Q: The target is a DUF2787 domain-containing protein from Enterobacterales.

Target sequence: MSSPVILQGGYVLPLSRSFTQLLLDILAQKPPHRHPITGLTINFRDPEYSPEKGGWHPVEIRLIPAGEDWQLDYVTDFHYAGHPWPELEKDVDVSWTQQYTWLSRCGDISHVDAREFWSLWESNFMAYHDMGVFTVRTLWES

Starting minibinder: MRREEIERRLARGPISQEEFDALSDEEKELFEDVAEELREELDETDDPDEAVRLTILLWAAPGPKF

A: Every structure here is predicted, and every verdict on binding is computed from those structures rather than measured.

Q: If A60I goes into the binder, is the complex predicted to be more or less stable?

A: Much less stable. Ala60, in binder helix 4, only grazes target Leu120, and with isoleucine there the binder has no reliable placement. The branched side chain may need more room than this spot offers. The starting design remains the template, the design on which the next trial builds.

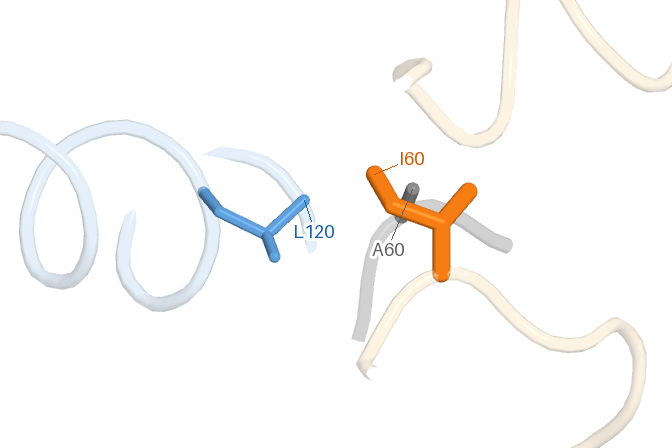
A60I beside target Leu120, with the old side chain gray, the new one orange and the target blue. Throughout, dashed lines are the polar contacts of just the one model drawn; the text follows the consensus of the predictions, so the two can differ.

Q: Predicted gain, loss or no change from A51S/V52T/I56G/K65R?

A: A large loss, with no dependable binding mode. In the template, Ala51 skims target Arg105 and Cys106, Val52 rests on target Cys106, Ile109 and Asp113, and Ile56 meets target Glu116 and Leu120. The binder's Lys65 shares a backbone hydrogen bond with target Gly55. Stripping hydrophobic surface from helix 4 is a plausible cause, but no single substitution can be blamed.

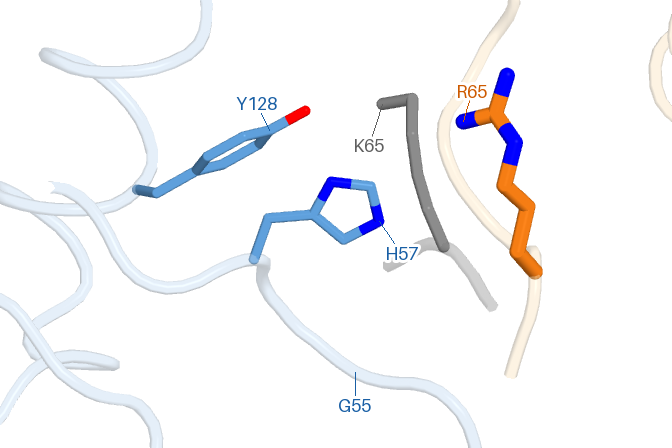
K65R near target Gly55, His57 and Tyr128, with the variant laid onto the template's pose.

Q: Is the P64Q variant expected to bind the target worse?

A: Yes, worse. Pro64, in the binder's C-terminal loop, lies against target Gly55 and Trp56, whereas the glutamine variant's position is uncertain. Proline probably helps by stiffening the loop and offering a nonpolar ring to the tryptophan, so it stays.

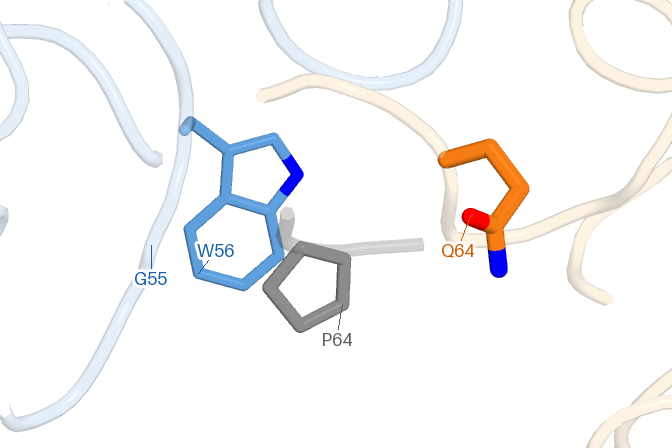
P64Q near target Gly55 and Trp56, overlaid on the template's pose.

Q: With T55I/W59Y/P62V/P64Y, is the modelled complex more or less stable?

A: Less stable. In the template, Trp59 of helix 4 nestles among target Val92, Phe117, Leu120 and Trp121, while binder Thr55 and Pro62 make only glancing contacts. The variant cannot be placed with confidence. Shrinking the aromatic ring or replacing the loop prolines could each contribute, and none of these substitutions is kept.

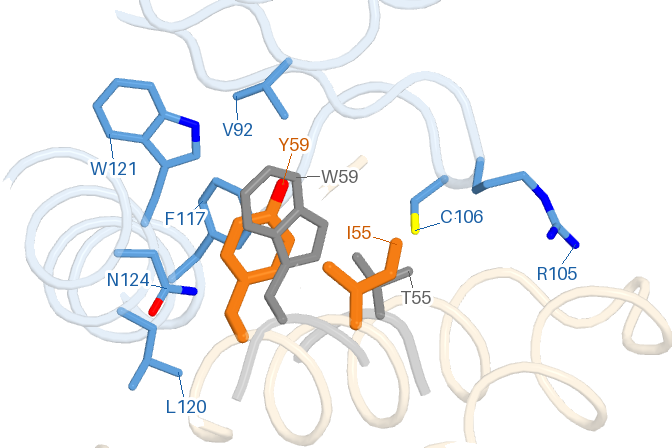
W59Y and T55I with target residues including Val92, Cys106, Phe117 and Trp121.

Q: Do the predictions show a gain, a loss or no change from A51M/P64A?

A: A large loss, leaving no trustworthy pose. Methionine adds bulk where binder Ala51 brushes target Arg105 and Cys106, and alanine removes the proline ring from beside target Trp56. The result echoes P64Q, though either substitution could be responsible.

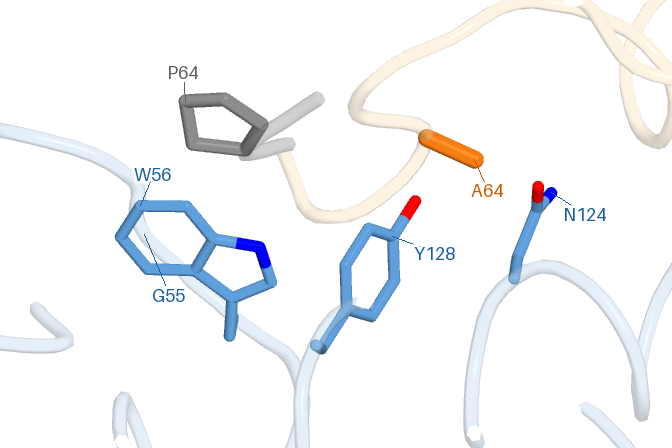
P64A superimposed on the template's pose, with target Gly55, Trp56, Asn124 and Tyr128.

Q: Is R39A/L42I/I56Y/F66I predicted to bind worse?

A: Yes, far worse. In binder helix 3, Leu42 leans on target Arg105 and Arg39 just reaches it. Binder Ile56 covers target Glu116 and Leu120, and the terminal Phe66 lies along target Lys53 and Gly54. Several parts of the interface change together and no clear pose emerges, so the cause is unresolved.

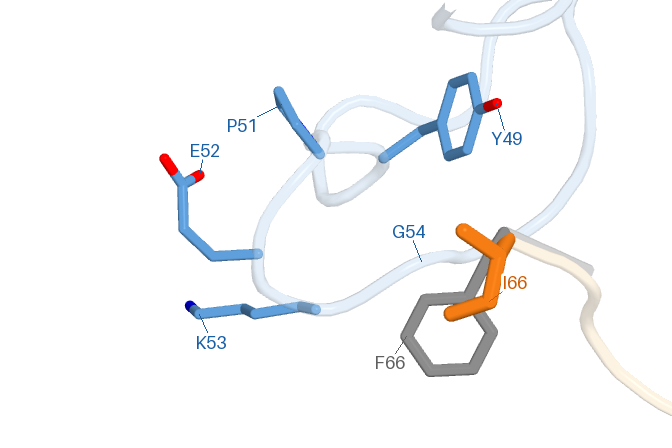
F66I beside target Tyr49, Pro51, Glu52, Lys53 and Gly54.

Q: If I56M goes in, is the computed complex more or less stable?

A: More stable. Binder Met56 keeps isoleucine's contacts with Glu116 and Leu120 and adds Asp113 and Phe117 along the same target helix. A longer, flexible, unbranched side chain seems to follow this surface better. Binder Pro14 also picks up target Ser123. This variant becomes the template.

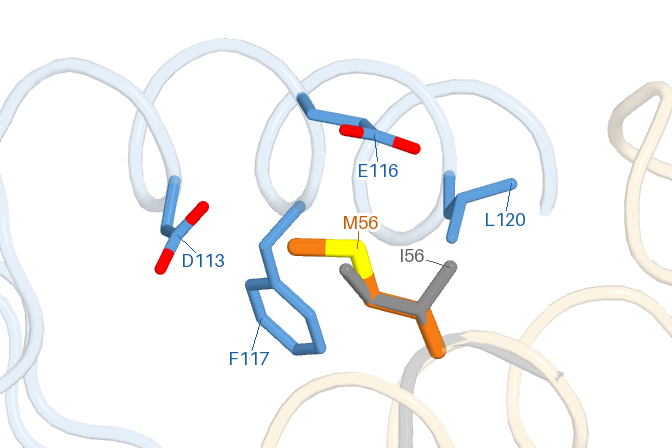
I56M against target Asp113, Glu116, Phe117 and Leu120.

Q: Expected gain, loss or no change from L42E/A60V/G63W/P64T?

A: A large loss, and the binder's placement becomes unreliable. In the template, Leu42 contacts target Arg105, Ala60 sits near target Leu120, Gly63 makes a backbone hydrogen bond to target Tyr128, and Pro64 meets target Trp56. Branching at position 60 and losing Pro64 resemble earlier setbacks, but their effects are not separated here.

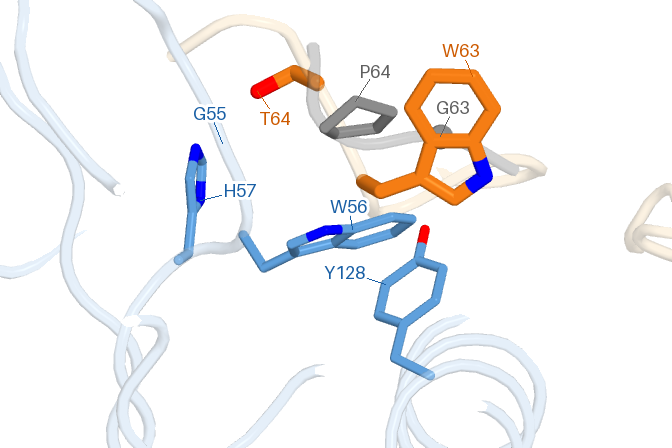
P64T and G63W laid onto the template's pose, near target Gly55, Trp56, His57 and Tyr128.

Q: Should we expect G13W/P14L/R39Y/P62I to bind worse?

A: Yes, the prediction is far worse. Binder Pro14 sits in a loop against target Leu120 and Ser123, while binder Gly13, Arg39 and Pro62 only skirt the target. The variant has no convincing pose. Replacing glycine and prolines with bulkier residues may disturb the loops' shapes.

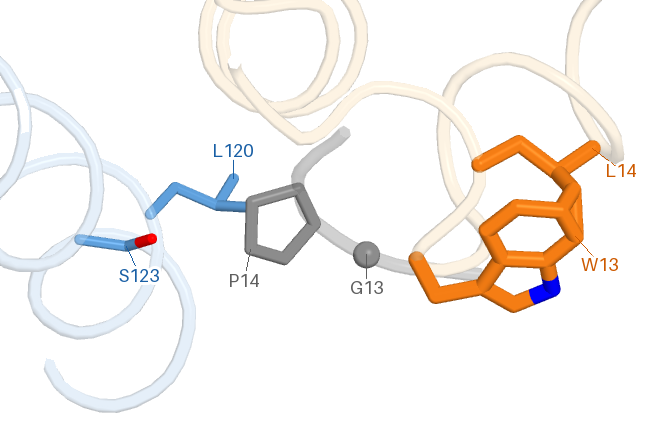
P14L and G13W near target Leu120 and Ser123, overlaid on the template's pose.

Q: Does V52I make the predicted complex more or less stable?

A: About equally stable. This helix 4 position keeps target Cys106 and trades target Asp113 for Ile109, while binder Trp59 loses its packing against target Leu120. The extra carbon appears to shift contacts without a net benefit, so the template keeps valine.

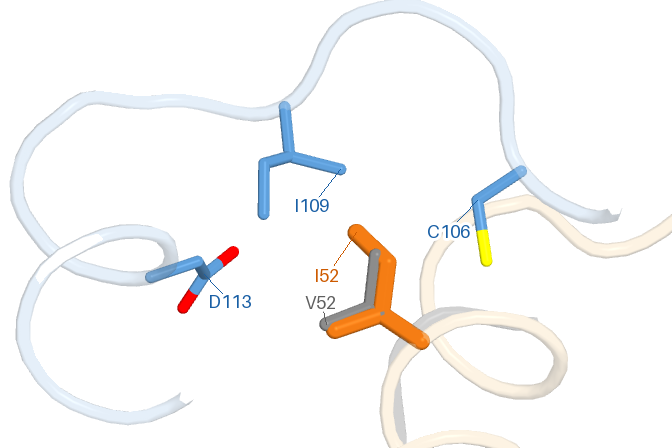
V52I with target Cys106, Ile109 and Asp113.

Q: Gain, loss or no change in computed binding from K65R?

A: No real change. In the current template, Lys65 only brushes target Gly55. Arginine forms a backbone-to-backbone hydrogen bond with it and rests against target His57. Those added contacts bring no clear advantage, and the template stays as it is.

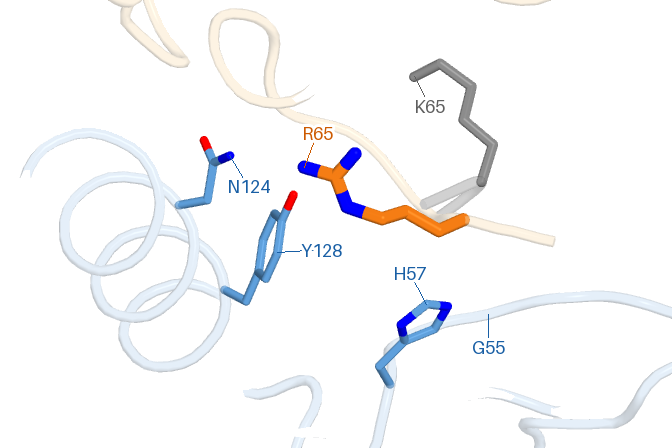
K65R with target Gly55, His57, Asn124 and Tyr128.

Q: Is the Q17L/K65R variant predicted to bind worse?

A: No, better. In binder helix 2, Gln17 contacts target Met131, and leucine reaches target Ala127 as well. Binder Arg65 again engages target Gly55 and His57. Since K65R alone is neutral, the gain probably comes from matching leucine to a nonpolar patch, though it might need the arginine too. Both substitutions enter the template.

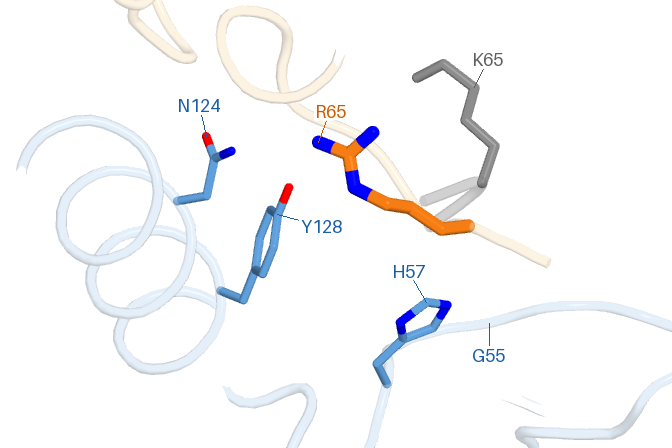
K65R in the Q17L/K65R variant, near target Gly55, His57, Asn124 and Tyr128.

Q: With I15M/L23F/A35L/L38M, is the modelled complex more or less stable?

A: More stable. Binder positions 15 and 23 lie in loops and 35 and 38 in helix 3, and none touches the target consistently before or after. Elsewhere, binder Leu17 exchanges target Ala127 for Tyr128, and binder Trp59 shifts its packing from target Leu120 to Asn124. The contacts do not clearly explain the gain, which may reflect better packing within the binder. All four substitutions are carried forward.

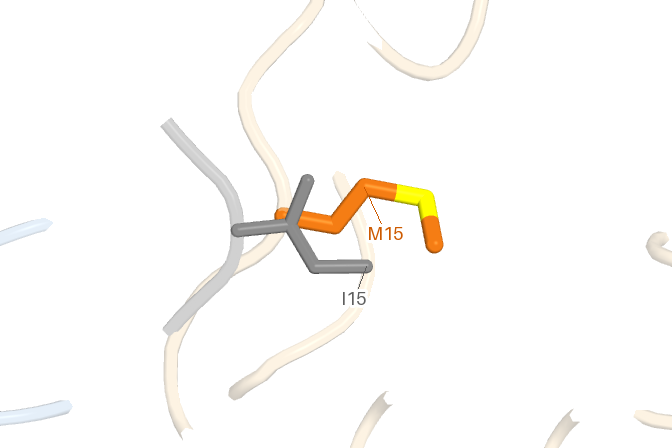
I15M, with no target residue close enough to be drawn.

Q: Predicted gain, loss or no change from F23L/L30A/M38L/W59Y?

A: A loss. Of these binder positions, only 59 has steady contact with the target. Tyrosine there gains a hydrogen bond to target Asp91 and contact with Leu120, but stops packing against target Val92 and Asn124. The other substitutions, two of them reversions, could alter the binder's own packing, so this trial cannot assign the loss.

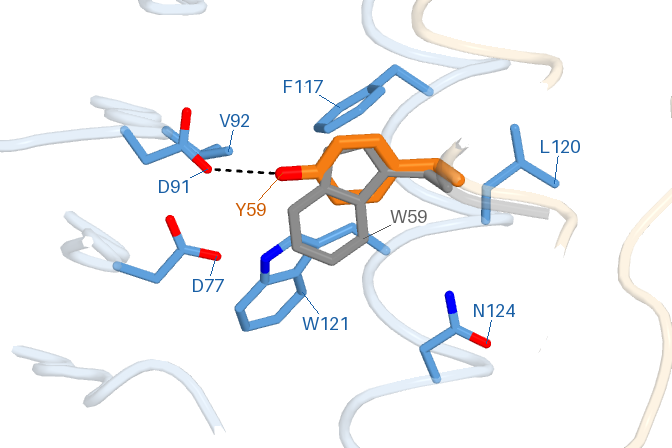
W59Y among target residues including Asp91, Val92, Phe117 and Trp121.

Q: Is M56V expected to bind the target worse?

A: Yes, far worse. Binder Met56 spans target Asp113, Glu116, Phe117 and Leu120, but valine reaches only Leu120. Binder Pro14 and Trp59 also lose their packing against target Ser123 and Asn124, respectively. Together with methionine's advantage over isoleucine, this suggests that the site rewards length and flexibility. Met56 stays.

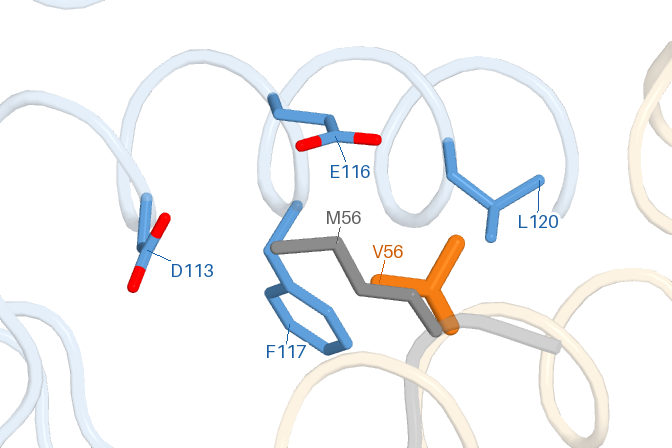
M56V facing target Asp113, Glu116, Phe117 and Leu120.

Q: If W59Y goes in alone, is the predicted complex more or less stable?

A: Less stable. Tyrosine retains target Phe117 and Trp121 and the backbone hydrogen bond to Asn124. It again adds a hydrogen bond to target Asp91 and contact with Leu120, while giving up packing against Val92 and Asn124. The new polar contact apparently cannot make up for tryptophan's broader ring, so Trp59 stays.

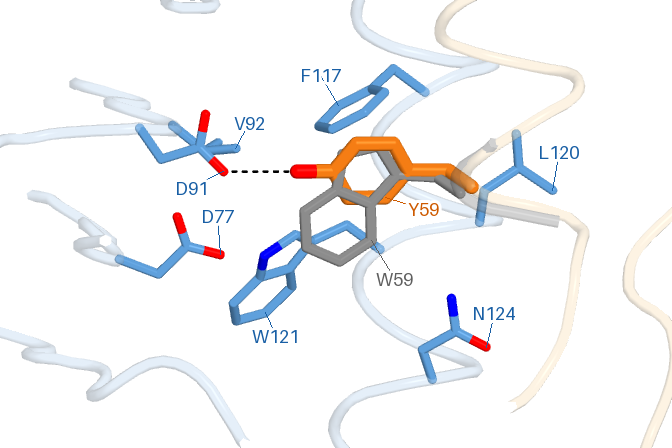
W59Y alone, with target residues including Asp91, Val92, Leu120 and Asn124.

Q: Which design is best overall?

A: The template carrying I15M/Q17L/L23F/A35L/L38M/I56M/K65R. It is predicted to bind far better than the start, with a confidently modelled interface.

Its sequence: MRREEIERRLARGPMSLEEFDAFSDEEKELFEDVLEEMREELDETDDPDEAVRLTMLLWAAPGPRF

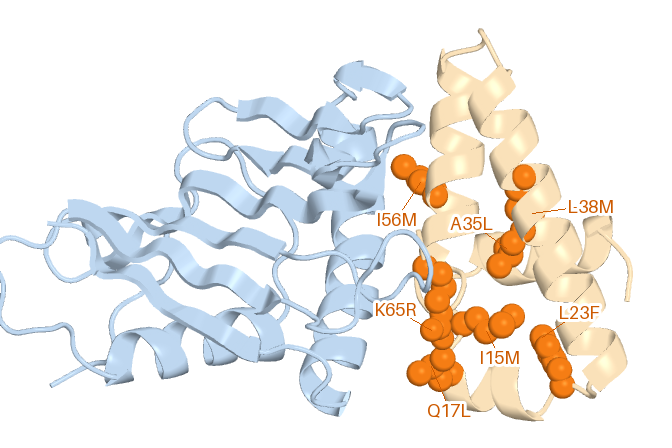
The whole final complex, with the target pale blue, the binder pale orange and the side chains that differ from the start as orange spheres.

Q: What does this target want from a binder?

A: The predictions favor a hydrophobic face on binder helix 4, with tryptophan at 59 against target Val92, Phe117 and Trp121, and a long, flexible methionine at 56 running from target Asp113 to Leu120. Position 52 accepts valine or isoleucine, and position 60 fares best with the small alanine.

Around that face, they favor leucine at binder position 17, beside target Tyr128 and Met131, and proline at 64. The best design also keeps Pro14 against target Leu120 and Ser123, Leu42 and a salt-bridging Asp43 at target Arg105, and backbone hydrogen bonds from its C-terminal loop to target Gly55, His57 and Tyr128. Lysine and arginine serve about equally at 65, and binder Met15, Phe23, Leu35 and Met38 help as a group.

The predictions disfavor a short, branched side chain at 56, tyrosine at 59, bulk at 60 and replacing Pro64. An added hydrogen bond alone is no reason to expect tighter binding.